# Designing a nanobody against a dynein light chain

The target is dynein light chain from Papaver nudicaule: MNISATGTTATKATKIRRMPSLEEAMKLATLADDLNVTVRSASMHVAMQQKAFLIARNLLAVDKSNKIVKPTPTQIALAIKKEFDASYGPAWHCIVGKSFGSFVTHSPGGFLYFSIDNLSLLLFKTEVQPVIQ

The starting nanobody, numbered sequentially along its chain: DVQLVESGGGSVQAGGSLRLSCAASGRKSYFNAMAWFRQAPGKEREFVVAISLEFEETSYADSVKGRFTISVDNAKDTVYLQMNSLKPEDTAVYYCAARKRYNGYRVLRLYWGLGTQVTVSS

In silico complex, binder last:
């Protein structure tokens, strides 16, 4: 079975994204475990996944004793989308909820579906094409 | 459920050697990679070495290259870590970790052992 063929689907680009080294993959899995993150599916560089996990964990670390209102799923989604647009260029989309069905088309290297605690997060990139008339 | 059991830890003087073992109660075909991590008191857990069970490729942290060697015993589903030229900085609890073989639609987490203490005195 050719499980490595996923890297060849981006053949039109002169740059094929490098698969993570074994070290990078194990470090990412360790970070995910430490942050109570479960990755369901990913097509995304390790550093980008790490950023998503850390943003989500930081947003959820609000202490009720400090009387800070916890962010809504929409606020979490907006924060992650904005950071990803700023860091990696548009157009990122993020869906956050306890339970949802989804099916999306995404740019190569621009897909991450994970849960943290009791929340599921779907983060993906599409190509922005301006309408010119 | 799959269990990972480390053994072989202990105390040794600087310059000495130890050989750690990690036995997987599952099967070799159940995992596609195994790794060693270590954690010293007050420090973050750090990567030491990993091996792909599918391709037999290895990856070492820079701090242990040339001193540590990972190997696999096909007959016993056991992964070994030979640690030579040990330094006091290698003192830590060493953890074995394994990644389950992917089948494309399952949520996968690392399996961890309970750890084994390695103490290197000067």
């Amino acid at each position: 079975m050719n499980i490595s063929a996923t890297g060849t689907t981006a053949t039109k680009a002169t740059k094929i994204r490098r698969m993570p080294s074994l070290e990078e993959a194990m470090k990412l899995a360790t970070l995910a475990d430490d942050l109570n993150v479960t990755v369901r599916s990913a097509s995304m560089h390790v550093a980008m996944q790490q950023k998503a996990f850390l943003i989500a964990r930081n947003l959820l670390a609000v202490d009720k004793s400090n009387k800070i209102v916890k962010p809504t799923p929409t606020q979490i989604a907006l924060a992650i989308k904005k950071e990803f647009d700023a860091s990696y260029g548009p157009a990122w989309h993020c869906i956050v909820g306890k339970s949802f069905g989804s099916f999306v088309t995404h740019s190569p290297g621009g897909f991450l579906y994970f849960s943290i605690d009791n929340l599921s997060l779907l983060l993906f990139k599409t190509e922005v094409q301006p309408v010119i008339q | 459920d799959v269990q990972l059991v480390e053994s072989g830890g202990g105390s040794v003087q600087a310059g000495g050697s130890l050989r750690l073992s990690c036995a997987a109660s599952g099967r070799k075909s159940y995992f596609n990679a195994m790794a060693w991590f270590r954690q010293a008191p007050g420090k973050e857990r750090e990567f030491v070495v990993a091996i792909s069970l599918e391709f037999e490729e290895t990856s070492y942290a820079d701090s242990v290259k040339g001193r540590f060697t990972i190997s696999v015993d096909n007959a016993k589903d056991t992964v070994y870590l030979q640690m030579n030229s040990l330094k006091p900085e290698d003192t830590a609890v060493y953890y074995c970790a394994a990644r389950k073989r992917y089948n494309g639609y399952r949520v996968l987490r690392l399996y961890w052992g309970l750890g084994t203490q390695v103490t290197v005195s000067s």

Nothing was tested at the bench; every structure and every effect on binding is a model's prediction.

## Trial 1

The binder swaps are A to V at position 35, S to N at 59, A to G at 97 and L to V at 110. A35 rests on the target's M26, which A97 grazes. L110 covers the target's helical M26, A29 and T30, while S59 skims L22 and E23. Would adopting this variant improve predicted binding?

Result: No, a large setback. No reliable pose emerges. Valine may crowd position 35 and fall short at 110. The starting design remains the current lead.

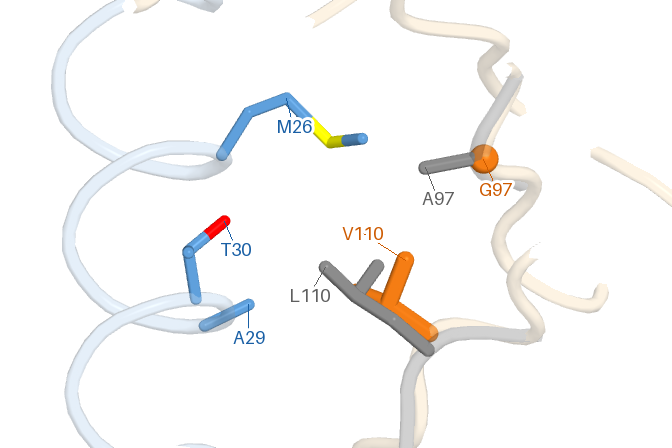
L110V and A97G near the target's M26, A29 and T30, with old side chains gray, new ones orange and target residues blue. Here and below, any dashes link polar atoms that lie close in one sampled model; the description keeps to bonds found in a majority of the models.

## Trial 2

In the binder's CDR2, S goes to W at position 52 and E to H at 57. Both original residues only brush the target's L22. Is this variant predicted to be a poorer binder than the current lead?

Result: Yes, much poorer. The model cannot place it with confidence. Tryptophan may be too bulky beside the target's L22, though the histidine could also contribute.

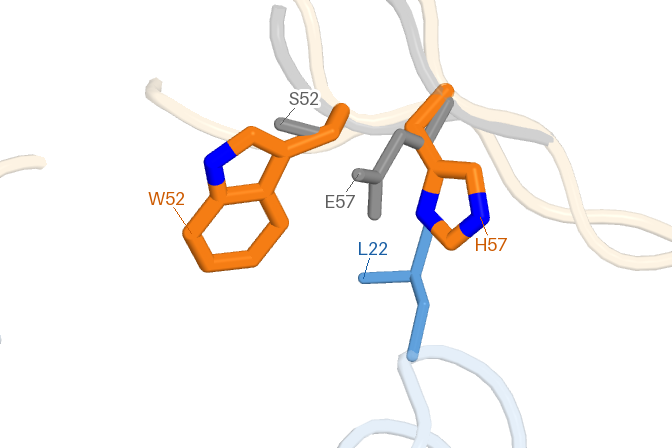
E57H and S52W beside the target's L22.

## Trial 3

The binder takes A to S at position 50, L to M at 108 and L to F at 110. A50 sits against the target's L22, L108 grazes V39, and L110 lies over M26, A29 and T30. What is the predicted consequence for binding?

Result: Greatly reduced binding. The complex has no dependable pose. Serine brings a hydroxyl to a greasy contact, and a rigid ring may fit the target helix less well than leucine.

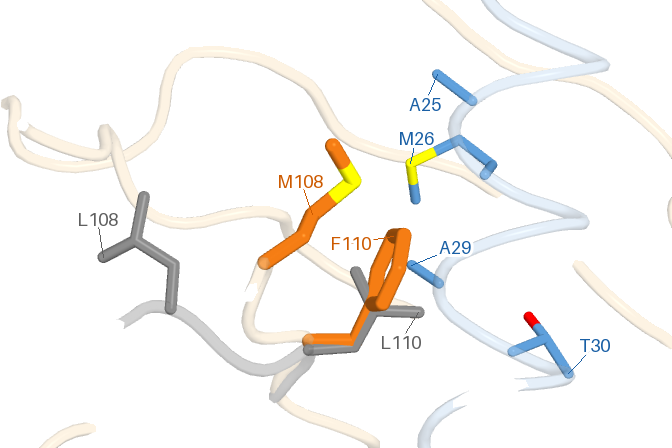
L110F and L108M with the target's A25, M26, A29 and T30.

## Trial 4

The binder swaps are Y to I at position 30 and A to I at 33 in CDR1, with Y to R at 105 and V to I at 107 in CDR3. Y30 has no steady contact, A33 grazes the target's L22, and Y105 grazes its R40. V107 rests on the target's strand at T38 and R40. If built, would this variant be expected to outbind the current lead?

Result: Most likely, yes. I33 now presses on the target's L22 and M26. I107 lies against the target's V39 and hydrogen-bonds to it backbone to backbone, R105 meets S41, and I30 stays free. The binder's F47 also gains the target's M26, while S52 and S59 settle on L22. Fuller hydrophobic burial and the backbone bond plausibly help, though no swap is isolated. This becomes the current lead.

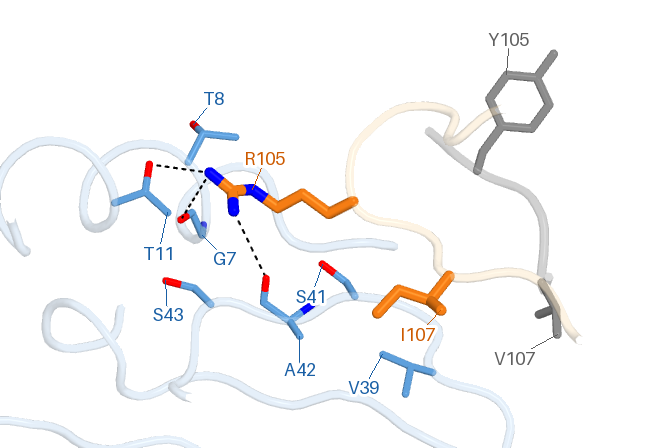
Y105R and V107I near the target's V39, S41, A42 and S43.

## Trial 5

The binder takes S to T at position 52, L to W at 53, R to D at 105 and R to T at 109. S52 rests on the target's L22, L53 has no steady partner, R105 meets the target's S41, and R109 forms a salt bridge with its D33. Would moving to this variant improve predicted binding?

Result: No, a setback. T52 keeps the contact, but W53, D105 and T109 hold nothing steadily. Losing the salt bridge with nothing gained in return may be the cost.

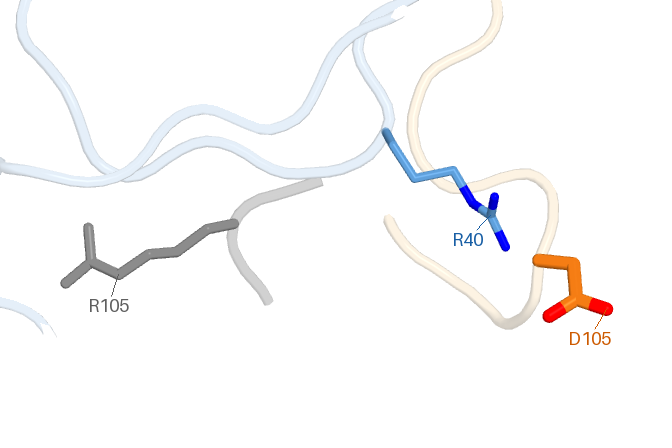
R105D near the target's R40.

## Trial 6

In the binder's CDR3, R goes to V at position 99, R to T at 106 and L to D at 110. R99 skims the target's A25, R106 skims V39 and R40, and L110 covers M26, A29 and T30. Does the model make this a poorer binder than the current lead?

Result: Yes, far poorer. No trustworthy pose is found. Aspartate is the main suspect, since it puts a negative charge on a largely nonpolar patch near the target's acidic D33.

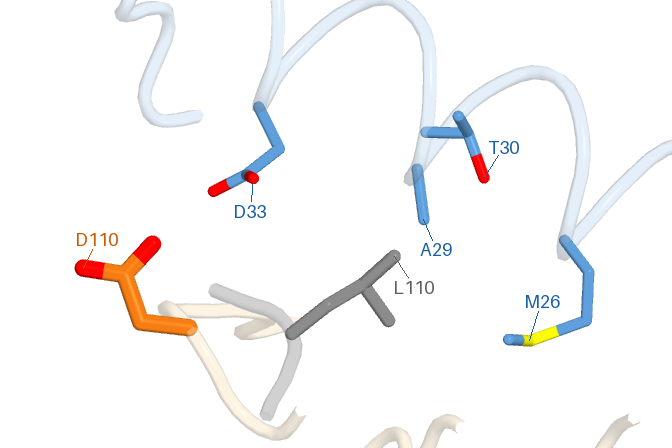
L110D with the target's M26, A29, T30 and D33.

## Trial 7

The binder swaps are R to S at position 105, I to V at 107 and R to Y at 109. R105 touches the target's S41, I107 makes the backbone bond to V39, and R109 pairs with the target's D33. What happens to predicted binding?

Result: It is reduced. S105 and Y109 have no steady contacts, and V107 only brushes the target's T38 and V39. CDR3 appears to loosen its grip without compensation elsewhere.

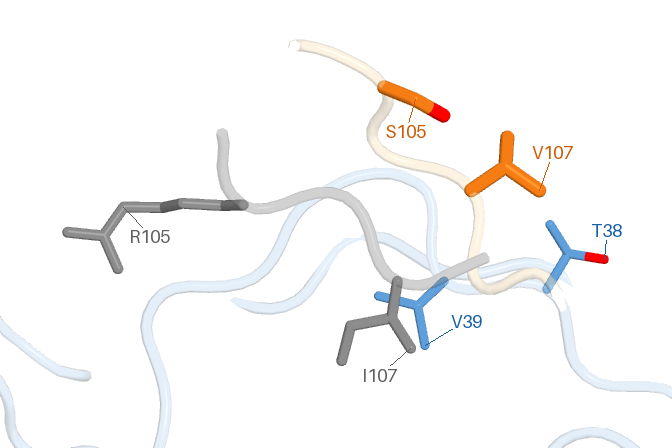
R105S and I107V beside the target's T38 and V39.

## Trial 8

The binder takes R to L at position 99, N to V at 103 and R to P at 106. R99 grazes the target's A25, N103 has no steady contact, and R106 grazes the target's V39 and R40. Assuming it were made, would this variant be expected to beat the current lead at binding?

Result: Most likely, yes. L99 nestles against the target's M26 and A29, while V103 stays free and P106 skims R40. The binder's R109 loses its salt bridge and L110 leaves the target's M26, so neither contact looks essential. Leucine probably suits this nonpolar spot better than arginine, and proline may stiffen the loop. All three swaps pass into the current lead.

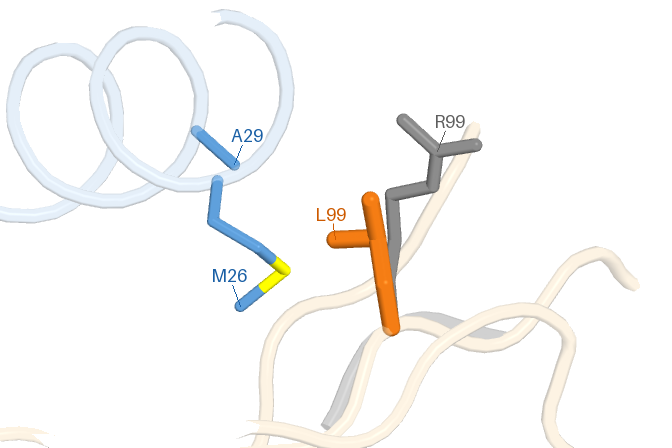
R99L beside the target's M26 and A29.

## Trial 9

The binder swaps are F to W at position 55, T to S at 58, L to I at 99 and L to F at 110. F55 has no steady partner and T58 grazes the target's L22. L99 rests on the target's M26 and A29, and L110 on its A29, T30 and D33. Would replacing the current lead with this variant improve predicted binding?

Result: No, a large setback. The pose shifts, with I99 losing the target's A29 and F110 adding M26. Contacts at binder positions 55 and 58 are unchanged. The ring may push the binder out of its seat, so touching more need not mean fitting better.

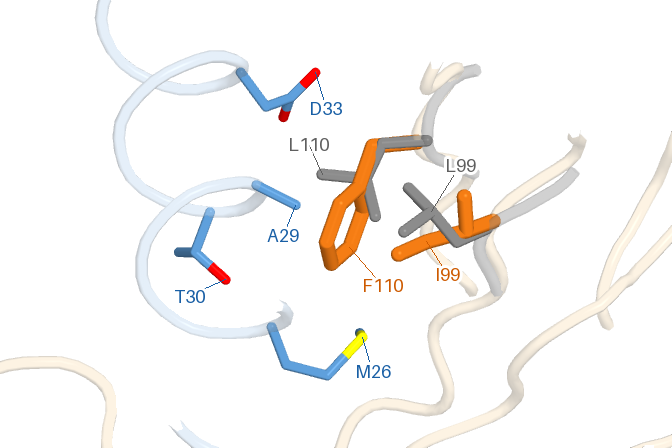
L110F and L99I with the target's M26, A29, T30 and D33.

## Trial 10

The binder takes A to L at position 50 and I to L at 107. A50 sits against the target's L22, and I107 now rests on its T38. Is this predicted to bind more poorly than the current lead?

Result: Yes, much more poorly. The model settles on no firm pose. Position 50 may lack room for leucine, and 107 loses the beta-branching that tends to suit an extended backbone.

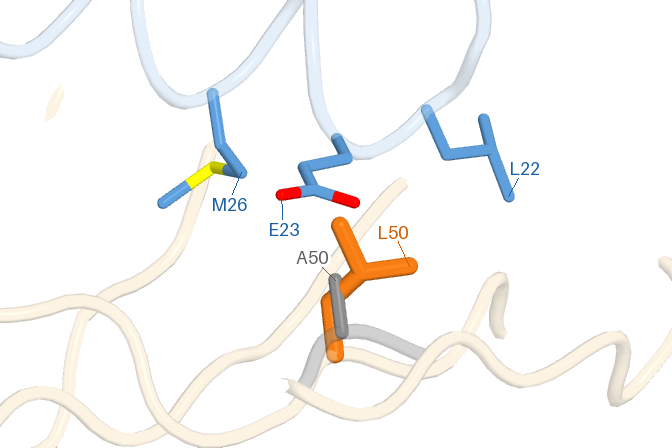
A50L near the target's L22, E23 and M26.

## Trial 11

In the binder's CDR2, A goes to P at position 50, E to F at 57 and S to V at 59. A50 and S59 lie against the target's L22, which E57 brushes. What binding consequence does the model predict?

Result: Sharply reduced binding. The placement is unreliable. Proline removes a backbone hydrogen-bond donor and may distort the binder's strand, while the other swaps could crowd the target's L22.

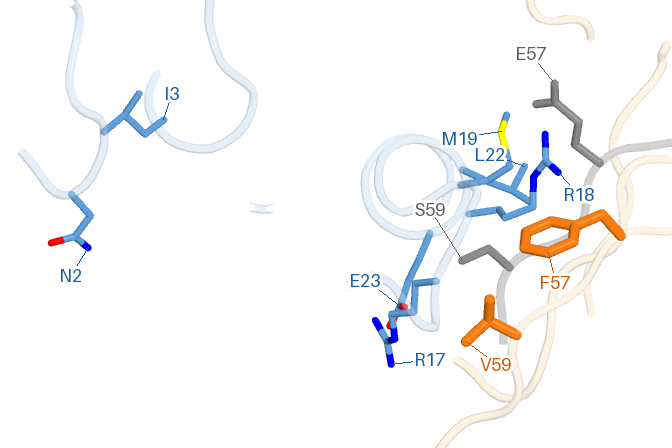
E57F and S59V near the target's R17, R18, M19, L22 and E23.

## Trial 12

The binder swaps are I to N at position 51, S to D at 52, A to S at 97 and P to G at 106. S52 rests on the target's L22. I51, A97 and P106 only skim the target's L22, M26 and R40, respectively. If built, would it be expected to outbind the current lead?

Result: Probably not; it would fall short. Contacts at binder positions 51, 52 and 97 persist, G106 grazes the target's V39 and A42, and L110 loses the target's T30. A charge against leucine and a floppier CDR3 are both possible costs.

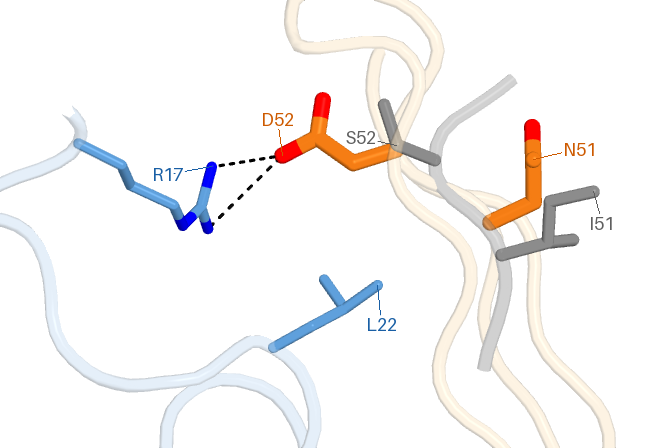
S52D and I51N with the target's R17 and L22.

## Trial 13

The binder takes F to Y at position 55, I to L at 107 and L to F at 110. F55 has no steady contact, I107 rests on the target's T38, and L110 covers its A29, T30 and D33. Would switching to this variant improve predicted binding?

Result: No, a large setback. No convincing pose appears. The swaps at 107 and 110 have both featured in earlier losses, suggesting that shape matters there as well as hydrophobicity.

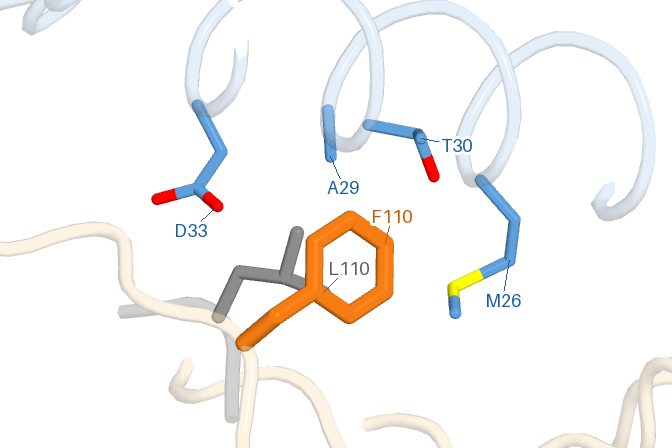
L110F beside the target's M26, A29, T30 and D33.

## Trial 14

The binder swaps are I to T at position 33, S to T at 52, F to G at 55 and L to R at 99. I33 touches the target's L22 and M26, S52 touches L22, and L99 touches M26 and A29. F55 has no steady partner. Is this a poorer predicted binder than the current lead?

Result: Yes, a poorer one. T33 and T52 keep their contacts and G55 stays free, but R99 loses the target's A29. More polar side chains at 33 and 99 probably bury the target's M26 less favorably.

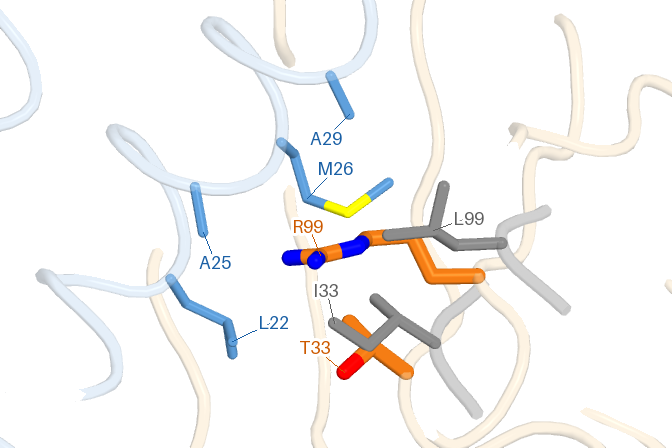
I33T and L99R with the target's L22, A25, M26 and A29.

## Trial 15

The binder takes S to G at position 59, L to Y at 99 and P to I at 106. S59 rests on the target's L22, L99 rests on M26 and A29, and P106 skims R40. What is the expected effect on binding?

Result: Greatly reduced binding. Y99 keeps only the target's M26, G59 merely brushes L22, and I106 skims V39, R40 and S41. The binder's F37 also loses the target's T30, and S52 loses L22. Tyrosine's bulk may loosen packing along the helix, as may removing the side chain at 59.

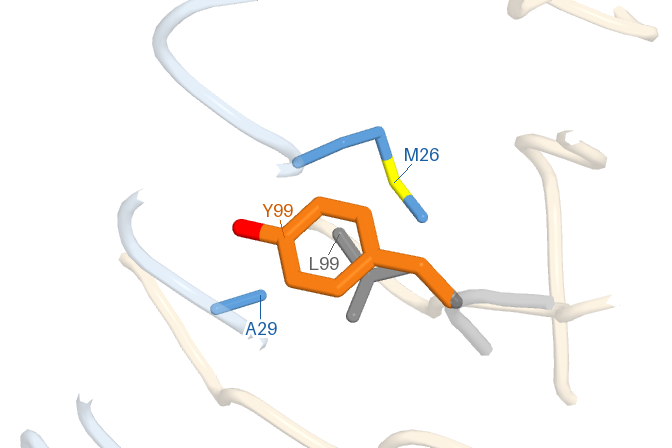
L99Y beside the target's M26 and A29.

## Trial 16

The binder swaps are A to D at position 35 and I to V at 51. A35 sits against the target's M26, and I51 grazes its L22. Assuming it were built, would it be predicted to bind better than the current lead?

Result: Probably not; it would fall far short. The model finds no secure pose. Aspartate, like valine earlier, may be too large for position 35, and it would also bury a charge against methionine.

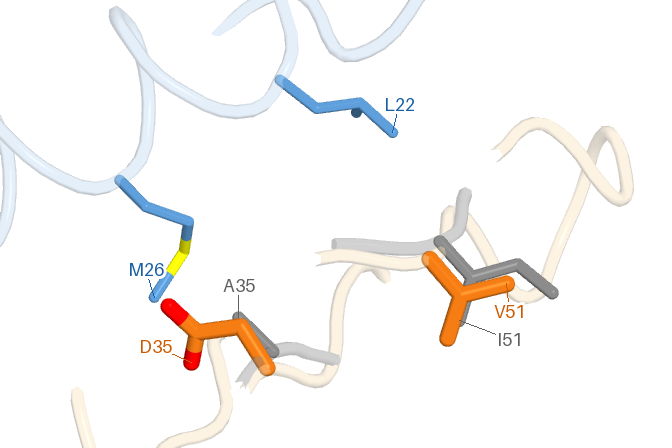
A35D and I51V near the target's L22 and M26.

## Trial 17

The binder takes S to I at position 29 and R to D at 105. Neither original residue touches the target steadily in the current lead. Would adopting this variant improve predicted binding?

Result: Yes, an improvement. Neither new residue makes a steady contact, and the binder's L110 loses the target's A29, so the contacts do not explain the gain. Aspartate at 105 also appears in trial 5, whose loss may therefore owe more to its other swaps or its different background. This becomes the current lead.

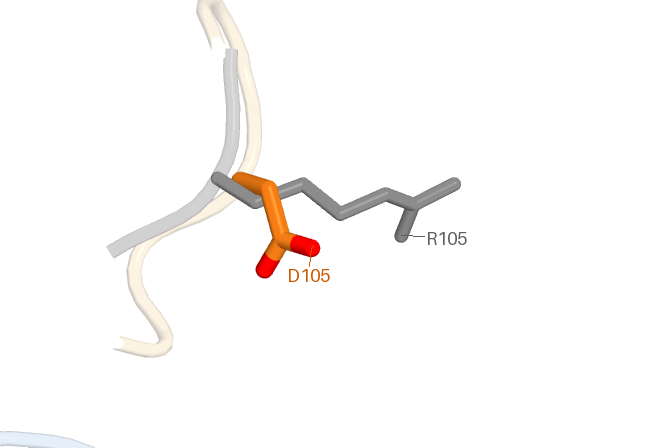
R105D, with no target residue close enough to be drawn.

## Trial 18

The binder swaps are I to V at position 33, E to R at 54, E to S at 57 and R to T at 109. I33 presses on the target's L22 and M26, and E57 now rests on L22. E54 and R109 have no steady contacts. Is this predicted to be a poorer binder than the current lead?

Result: Yes, far poorer. No reliable pose remains. Shorter side chains at 33 and 57 may uncover the target's L22, though the charge changes could matter too.

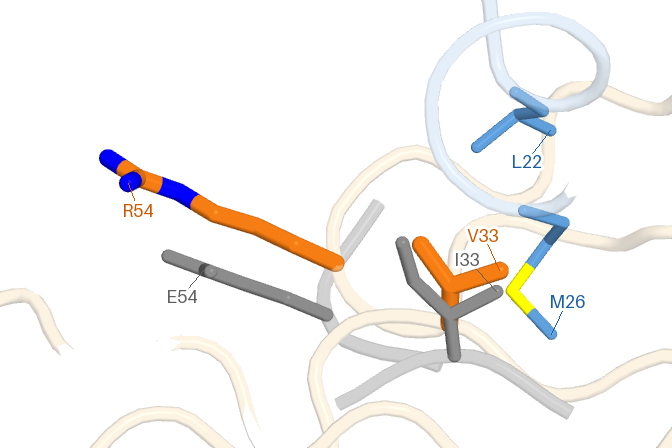
I33V and E54R with the target's L22 and M26.

## What this target wants

The best design comes from trial 17 and carries the swaps of trials 4 and 8, with position 105 ending as D. It is predicted to bind far better than the start, with moderate confidence in its interface.

Its sequence is: DVQLVESGGGSVQAGGSLRLSCAASGRKIIFNIMAWFRQAPGKEREFVVAISLEFEETSYADSVKGRFTISVDNAKDTVYLQMNSLKPEDTAVYYCAALKRYVGDPILRLYWGLGTQVTVSS

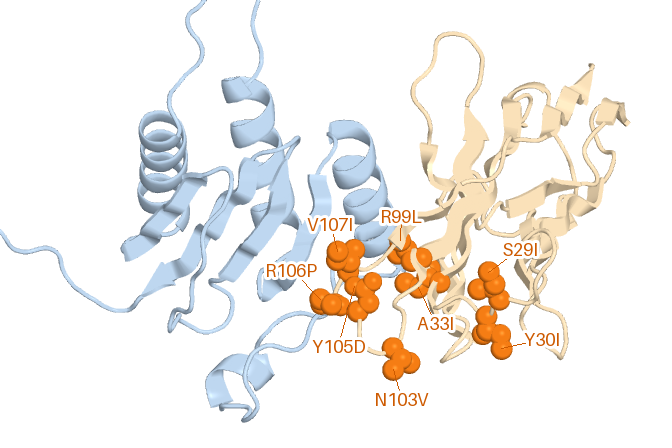
The whole final complex, with the target pale blue, the binder pale orange and side chains that differ from the start as orange spheres.

The predictions favor a close, mostly hydrophobic fit over the target's helical L22, M26, A29 and T30. On the binder, that means isoleucine at 33 over L22 and M26, leucine at 99 over M26 and A29, and leucine at 110 against the target's T30 and D33. Alanines at binder positions 35 and 50 leave room for the target's M26 and L22, while S52, E57 and S59 also surround L22. Beta-branched isoleucine at 107 meets the target's strand at T38.

The binder's framework aromatics F37, F47 and W112, never varied, add packing along the helix. Polar links complete the modelled interface: the binder's W112 hydrogen-bonds to the target's D33, R45 forms a salt bridge with the target's D34, and R101 hydrogen-bonds to the target's N2 and the backbone of I3.

Because swaps always come in groups, the cautions are inferences. The predictions disfavor replacing the binder's A35, A50 or L110, especially with a charge at 35 or 110 or a ring at 110. They also disfavor smaller or more polar residues at 33, bulk at 52, leucine at 107, and alternatives to leucine at 99.